Student: The target is a DUF3892 domain-containing protein from Microcystis aeruginosa EAWAG127a, possibly just one domain of it. The site spans several strands and nearby loops.

The target sequence is MQLIEAMATDRARRVTTKYGERTVIDCVRRDNGEKVTVWRGGDDEYSQKHVIRNARLTLTLDNKGKYSLVEDPNLVNLGQPYPLKPCR

The starting binder, a nanobody numbered sequentially along its chain, is QVQLQESGGGLVQAGGSLRLSCAASGSSISDNTVGWYRQAPGKQREFVAISLTGDIIYAGSVKGRFTISRDNAKNTVYLQMNSLEPEDTAVYYCNVWERSIDYWGQGTQVTVSA

The predicted pose of the binder on its target:
Amino acid sequence: MQLIEAMATDRARRVTTKYGERTVIDCVRRDNGEKVTVWRGGDDEYSQKHVIRNARLTLTLDNKGKYSLVEDPNLVNLGQPYPLKPCR
Amino acid sequence: QVQLQESGGGLVQAGGSLRLSCAASGSSISDNTVGWYRQAPGKQREFVAISLTGDIIYAGSVKGRFTISRDNAKNTVYLQMNSLEPEDTAVYYCNVWERSIDYWGQGTQVTVSA
């Protein structure tokens, strides 16, 4: 498993495929200029919230050539609960 | 439907300069990743320069000598090549990467003589 720095070329986008909704992240590896598309689930709140144009990303590359996004744990906890009820 | 037309290649002596141009049509380059790649005979294609909308990445072998730029109003990408060396001899390809799809130009030959 290899950790790789990349730059997002655009915000994460939701796409409809024949297999359902998916999230697509387009990025470029900083070390070699390789163009990478990372696919994630359609309900991927982390990517849709935090992967914006020019975001710095950390990826893993496995021995089968699959790229995956490493989530920053400091960003995972930034959400706030919604109020449970409207004002009383 | 993105079409790329390259120009500016040719024969130049070592130490010289060339400017490559790549005119794009069928899509705007302003929000897209664009770049230049090259392939020398008997070698794999390698990246030369990539322009993101907020950053630029150069191959180590060309950093400081080559400059990628774009003119969004003309929908055109440039590669200024200075201090050319015989090792820069290759076919140079323009690339636009739009929504996970690569678009390539036909290539332009650059030959650097000693």

Tutor: All structures and binding effects here are computed estimates, untested by experiment. Each step makes substitutions in the current lead, the best binder so far.

Student: In the binder's CDR3 loop, Trp97 lies against target Thr9, Asp26, Cys27, Val28, Lys35 and Val36. Is tryptophan 97 to phenylalanine expected to increase affinity?

Tutor: Yes, an increase is expected, and this becomes the current lead. Phe97 keeps only Thr9, Asp26 and Lys35, so the smaller ring probably fits more comfortably.

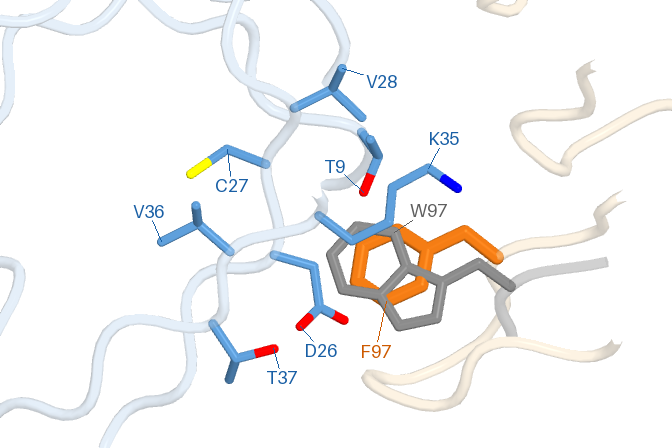
Tryptophan 97 (old, gray) to phenylalanine (new, orange), with target residues in blue, including Thr9, Asp26 and Lys35. In every panel, a dashed line is a polar contact in that particular model; the text follows the consensus of the predictions, so the two can differ.

Student: Asp102 in CDR3 forms a salt bridge with target Lys35. Does aspartate 102 to asparagine strengthen predicted binding?

Tutor: No, it stays about the same, so Asp102 remains. Asparagine touches Lys35 without the salt bridge, suggesting that this charge adds little.

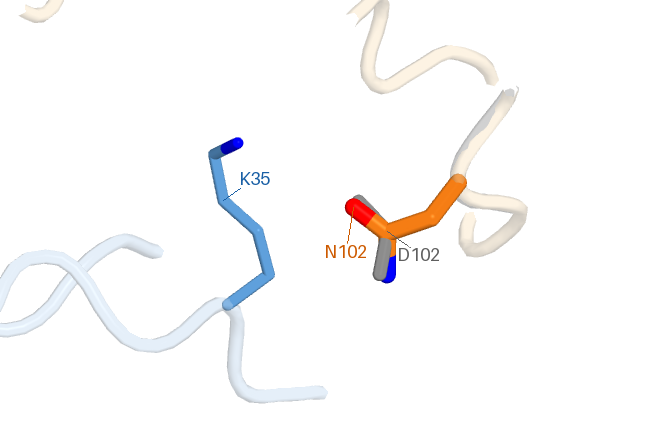
Aspartate 102 to asparagine, beside target Lys35.

Student: Phe97 meets target Thr9, Asp26 and Lys35. Is phenylalanine 97 to tyrosine favourable?

Tutor: It is predicted to be unfavourable. Tyrosine adds hydrogen bonds to target Asp26 and Thr37, but these may not repay the cost of taking its hydroxyl out of water.

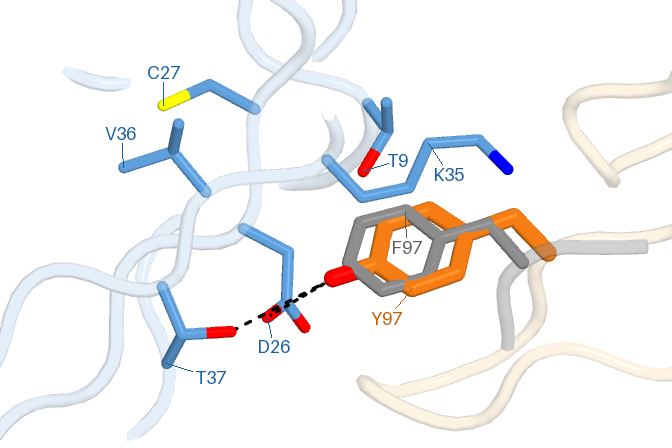
Phenylalanine 97 to tyrosine, near target Asp26 and Thr37.

Student: Asp31 in CDR1 grazes target Arg53, and Thr53 in CDR2 rests against it. Would a variant with aspartate 31 to serine plus threonine 53 to valine be expected to bind less well?

Tutor: No, better binding is predicted, and both join the current lead. Ser31 gains a backbone hydrogen bond to target Arg53, and Val53 one to target Asn54. The loops may sit more snugly, though the credit cannot be divided.

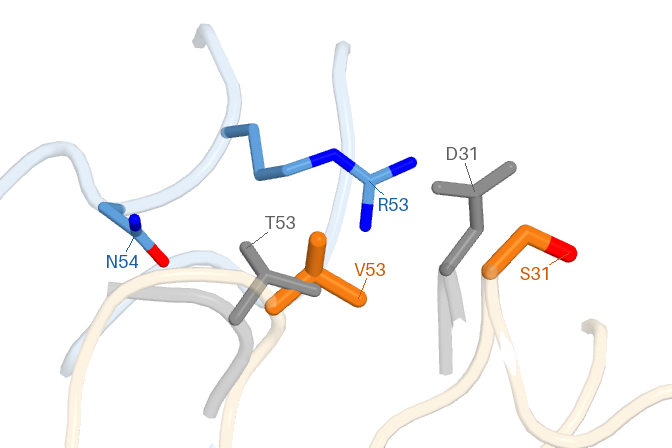
Aspartate 31 to serine and threonine 53 to valine, with target Arg53 and Asn54.

Student: In CDR3, Asn95 hydrogen-bonds to target Lys35, and Ser100 to target Arg13 and Asp26. How does the binder compare after asparagine 95 to aspartate and serine 100 to glutamate?

Tutor: It is predicted to bind far worse, with no reliable placement on the target. Glu100 might repel Asp26, but either substitution could be responsible.

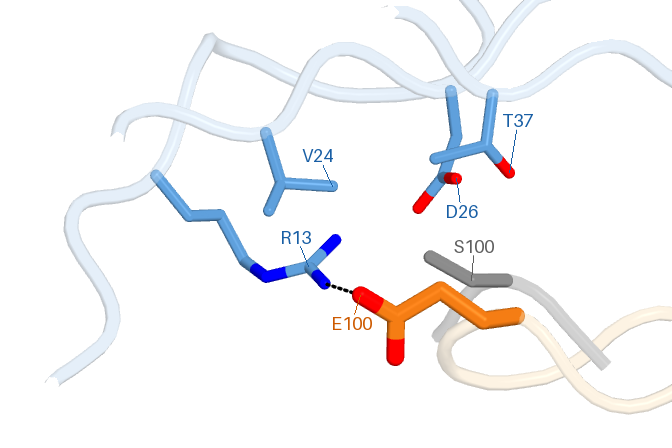
Serine 100 to glutamate, near target Arg13 and Asp26.

Student: Leu52 in CDR2 contacts target Met7 and Thr9, Phe97 keeps its partners, and Arg99 lies against the like-charged target Arg13. Are leucine 52 to phenylalanine, phenylalanine 97 to tyrosine and arginine 99 to phenylalanine expected to increase affinity?

Tutor: No, a large decrease is expected. Phe52 trades Thr9 for Val28, Phe99 leaves Arg13 for Asp10, and target Lys35 loses both ring 97 and its hydrogen bond from framework Tyr37. Tyr97, unfavourable alone, probably contributes.

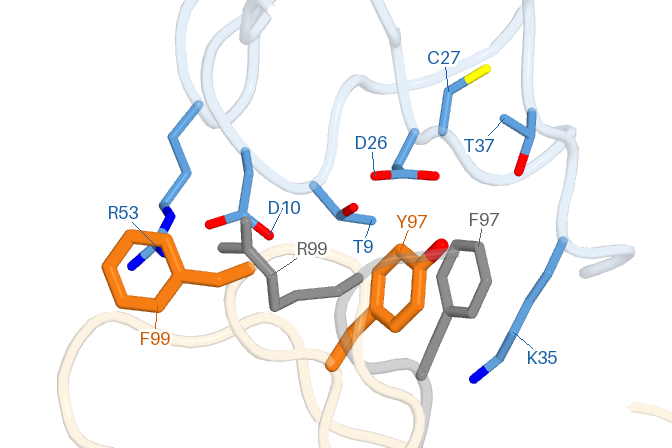
Phenylalanine 97 to tyrosine and arginine 99 to phenylalanine, near target Asp10, Asp26 and Lys35.

Student: In CDR2, Gly54 brushes target Asn54 and Ile57 meets target Arg30, while Arg99 faces Arg13. Do glycine 54 to leucine, isoleucine 57 to tryptophan and arginine 99 to proline strengthen modelled binding?

Tutor: No, predicted binding gets much weaker, and no convincing complex emerges. Tryptophan might crowd the site, or proline distort CDR3.

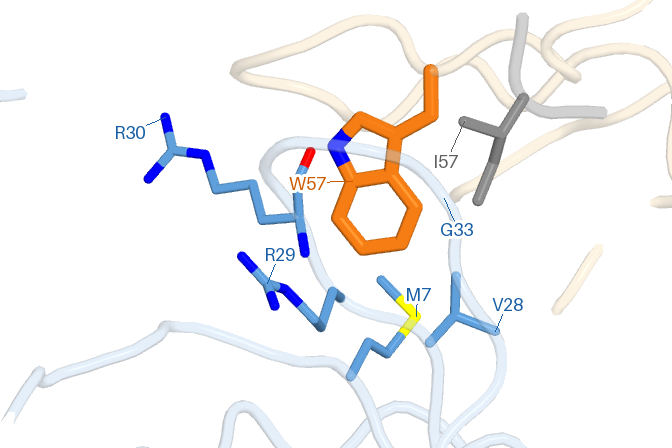
Isoleucine 57 to tryptophan, near target Arg30.

Student: With Phe97 still against target Thr9, Asp26 and Lys35, is phenylalanine 97 to tryptophan favourable in this lead?

Tutor: It is strongly unfavourable in the prediction. The ring regains its wider contacts, but Leu52 loses Thr9 and Asp102 packs less against Lys35. Its bulk may unsettle neighbouring contacts.

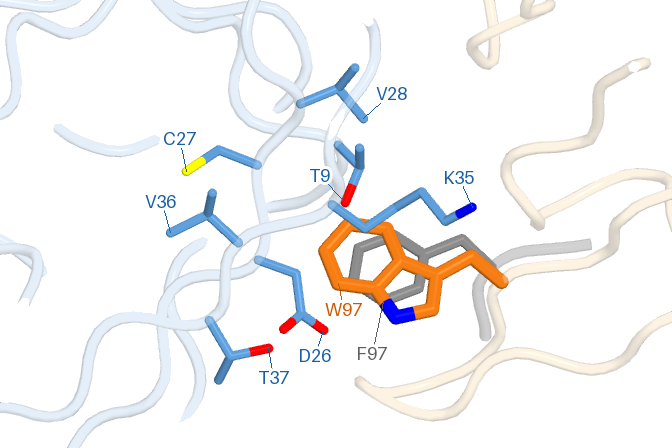
Phenylalanine 97 to tryptophan, near target Thr9, Val28 and Lys35.

Student: Ile57 rests on target Arg30. Would the isoleucine 57 to methionine variant be expected to bind less well than the current lead?

Tutor: No, comparable binding is predicted, and Ile57 stays. Methionine keeps the contact, so the exact nonpolar shape seems to matter little.

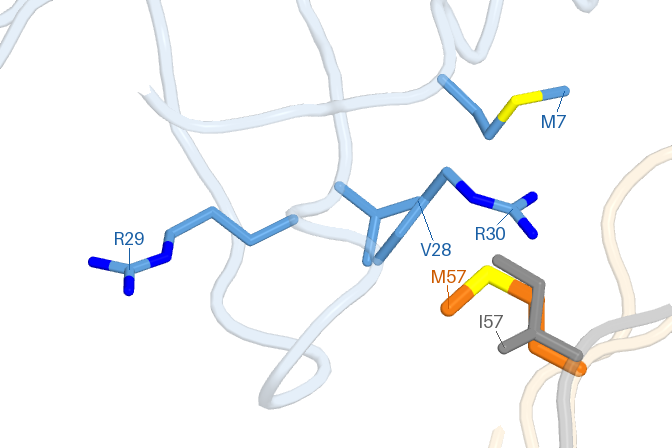
Isoleucine 57 to methionine, beside target Arg30.

Student: Ser31 bonds to target Arg53, Val34 has no lasting contact, and Phe97 sits as before. How does the binder fare after serine 31 to aspartate, valine 34 to proline and phenylalanine 97 to tryptophan?

Tutor: It binds far worse in the model. Neither Asp31 nor Pro34 holds the target, and Leu52 again loses Thr9. Trp97 could suffice to explain this, though proline may also strain the fold.

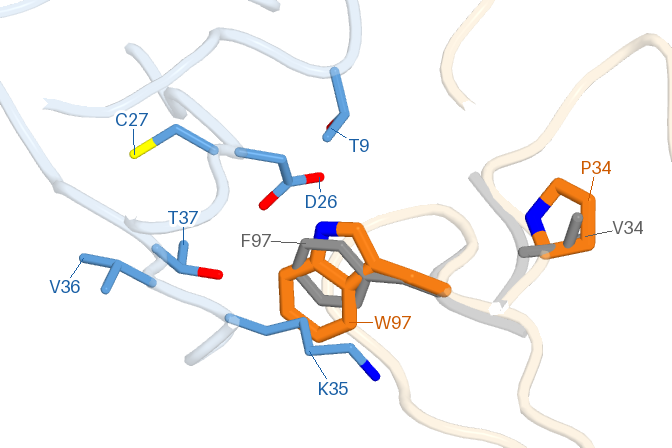
Valine 34 to proline and phenylalanine 97 to tryptophan, near target Thr9 and Lys35.

Student: Ser31 and Val53 engage target Arg53, and Asp102 pairs with target Lys35. Are serine 31 to aspartate, valine 53 to isoleucine and aspartate 102 to phenylalanine expected to increase affinity?

Tutor: No, a large decrease is expected. Positions 31 and 53 keep their contacts, but Lys35 loses its salt bridge and its hydrogen bonds from Tyr37 and Asn95. Since Asn102 is tolerated, disturbance of that network seems a likelier cause than lost charge alone.

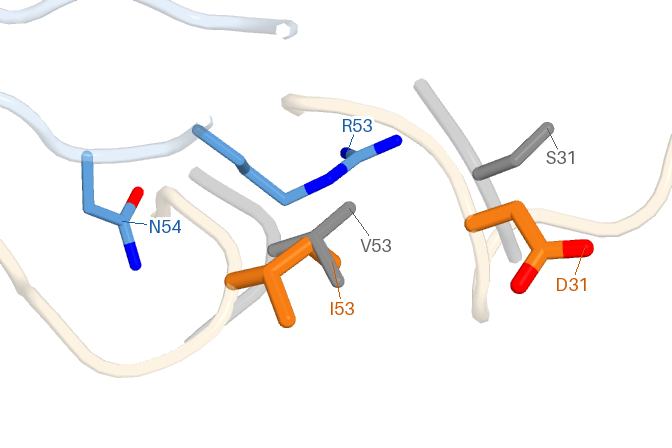
Serine 31 to aspartate and valine 53 to isoleucine, with target Arg53 and Asn54.

Student: Thr33 in CDR1 touches target Thr9, and Ile50 in CDR2 covers target Gly33. Do threonine 33 to valine and isoleucine 50 to tyrosine strengthen predicted binding?

Tutor: No, modelled binding gets far weaker, without a dependable pose. Glycine allows a close approach that tyrosine might block, though Val33 cannot be cleared.

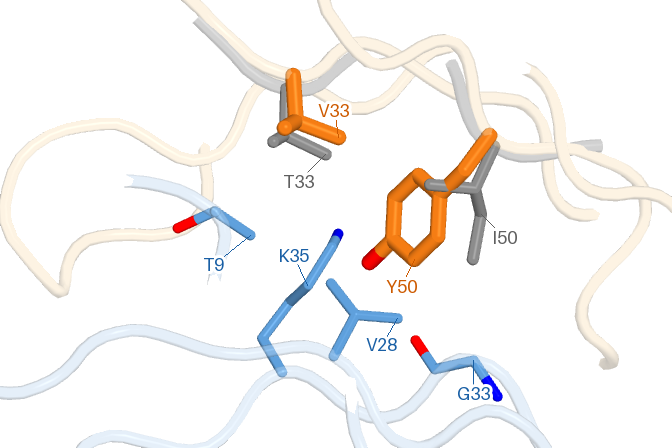
Threonine 33 to valine and isoleucine 50 to tyrosine, laid onto the earlier design's pose near target Thr9 and Gly33.

Student: Leu52 meets target Met7 and Thr9, Val53 meets target Arg53 and Asn54, and Gly54 skims Asn54. Are leucine 52 to glutamine, valine 53 to glutamate and glycine 54 to glutamine favourable?

Tutor: They are predicted to be unfavourable. Gln52 reaches further and Glu53 forms a salt bridge with Arg53, but the backbone bond to Asn54 goes and Gln54 finds no steady partner. Nonpolar packing may serve better here.

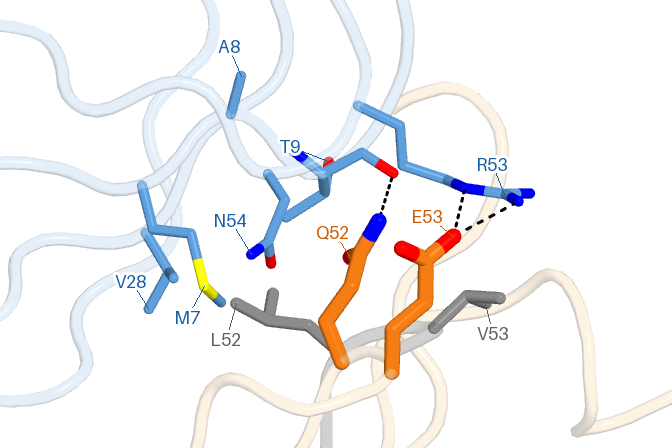
Leucine 52 to glutamine and valine 53 to glutamate, near target Met7, Arg53 and Asn54.

Student: Ser31 bonds to target Arg53, and Thr33 touches target Thr9. Would a variant with serine 31 to phenylalanine and threonine 33 to serine be expected to bind less well?

Tutor: Yes, much weaker binding is predicted. Both contacts survive, although Phe97 loses Thr9. That hardly explains so large a drop.

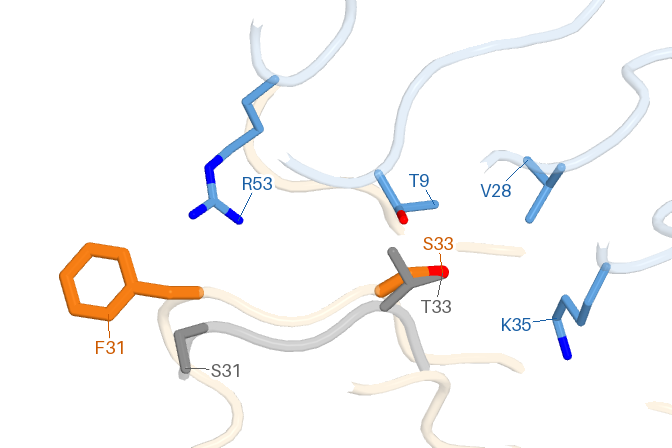
Serine 31 to phenylalanine and threonine 33 to serine, near target Thr9 and Arg53.

Student: Ile57 contacts target Arg30, Phe97 has its usual partners, and Ile101 has no steady one. How does the binder compare after isoleucine 57 to leucine, phenylalanine 97 to tryptophan and isoleucine 101 to valine?

Tutor: It is predicted to bind worse. The contacts are unchanged and offer no explanation, but Trp97 is the suspect, given its effect alone.

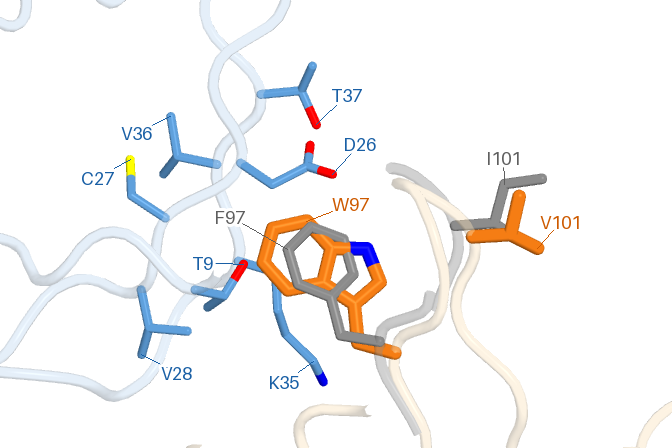
Phenylalanine 97 to tryptophan and isoleucine 101 to valine, near target Thr9, Asp26 and Lys35.

Student: Asn32 in CDR1 lacks a steady contact, Gly54 just reaches target Asn54, and Ile57 meets target Arg30. Are asparagine 32 to alanine, glycine 54 to phenylalanine and isoleucine 57 to leucine expected to increase affinity?

Tutor: Yes, an increase is expected, and all three enter the current lead. Phe54 lies against target Arg53 and Asn54, with a backbone hydrogen bond to the latter. Ala32 stays clear and Leu57 keeps Arg30, so the new ring is a plausible cause, though it is not tested alone.

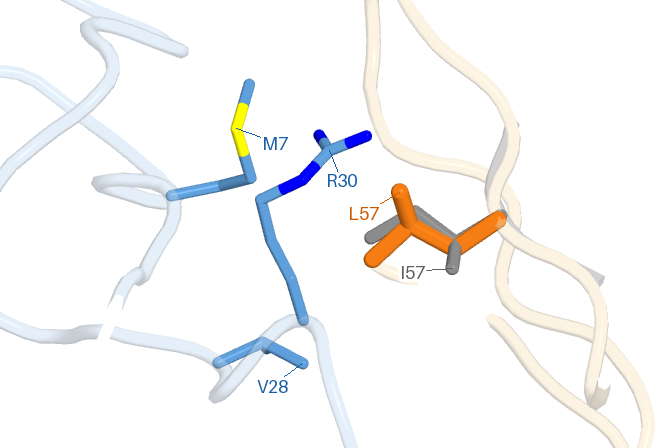
Isoleucine 57 to leucine, beside target Arg30.

Student: Thr33 still touches target Thr9. Does threonine 33 to proline strengthen computed binding?

Tutor: No, predicted binding gets much weaker. Proline keeps Thr9, but Ile50 slips from target Gly33 to Val28, and Val53 and Phe54 lose their backbone bonds to Asn54. Its rigid ring may displace neighbouring CDR2.

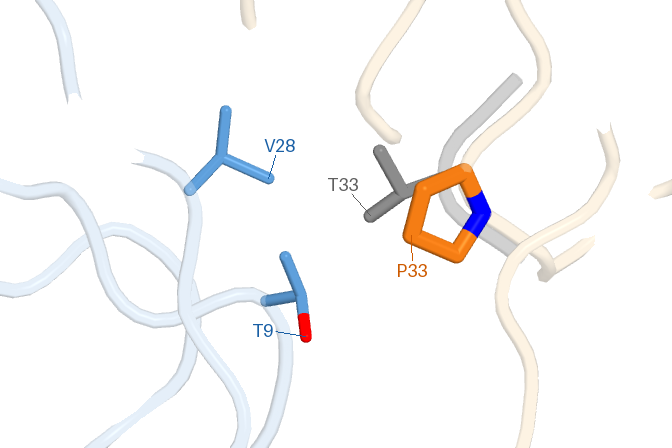
Threonine 33 to proline, near target Thr9 and Val28.

Student: Leu57 meets target Arg30, and Arg99 faces target Arg13. Is leucine 57 to isoleucine with arginine 99 to histidine favourable?

Tutor: The pair looks neutral in the prediction, so the current lead stands. Both contacts persist, and removing the like-charge pairing brings no evident gain, perhaps because water screens it.

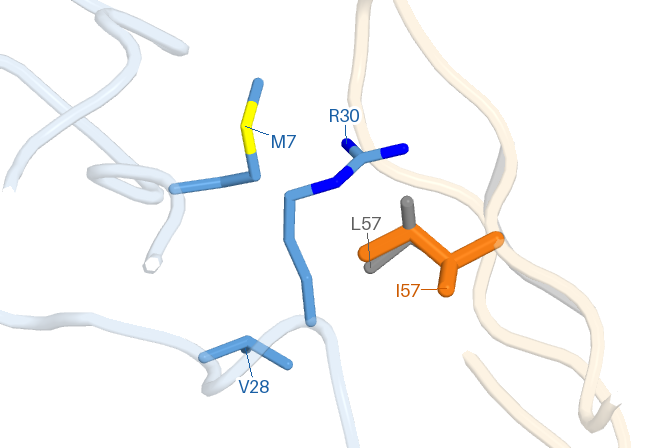
Leucine 57 to isoleucine, beside target Arg30.

Student: Val53 engages target Arg53 and Asn54, and Asn95 bonds to target Lys35. Would a variant with valine 53 to asparagine and asparagine 95 to aspartate be expected to bind less well?

Tutor: Yes, far weaker binding is predicted. Asp95 gains a salt bridge to Lys35, but both CDR2 backbone bonds to Asn54 vanish and Phe54 leaves Arg53. That loosening, or the cost of burying a charge, could be responsible.

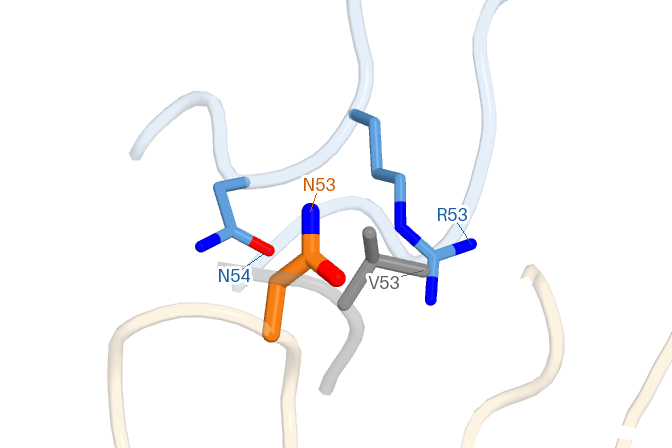
Valine 53 to asparagine, with target Arg53 and Asn54.

Student: Which design is best overall?

Tutor: The one carrying Ser31, Ala32, Val53, Phe54, Leu57 and Phe97. It is predicted to bind far better than the start, with a confidently modelled interface.

Its sequence is QVQLQESGGGLVQAGGSLRLSCAASGSSISSATVGWYRQAPGKQREFVAISLVFDILYAGSVKGRFTISRDNAKNTVYLQMNSLEPEDTAVYYCNVFERSIDYWGQGTQVTVSA

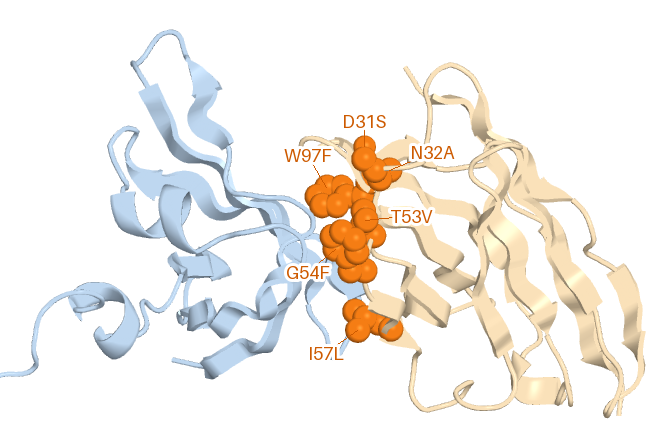
The final complex, with the target pale blue, the binder pale orange and side chains differing from the start as orange spheres.

Student: So what does this target want from a binder?

Tutor: The predictions favour phenylalanine at binder position 97, against target Thr9, Asp26 and Lys35, over tryptophan or tyrosine. They favour keeping polar partners: Tyr37 and Asn95 for target Lys35, and Ser100 for target Arg13 and Asp26. In CDR2, the favoured arrangement is nonpolar, with Ile50 over target Gly33, Leu52 on Met7 and Thr9, and Val53 and Phe54 along target Arg53 and Asn54, secured by backbone hydrogen bonds. Position 57 accepts medium nonpolar side chains, and 102 accepts aspartate or asparagine.

The predictions argue against proline at 33. Variants with polar residues at 53 or aspartate at 95 also fare poorly, though always alongside other substitutions. An extra salt bridge or hydrogen bond does not by itself promise better predicted binding.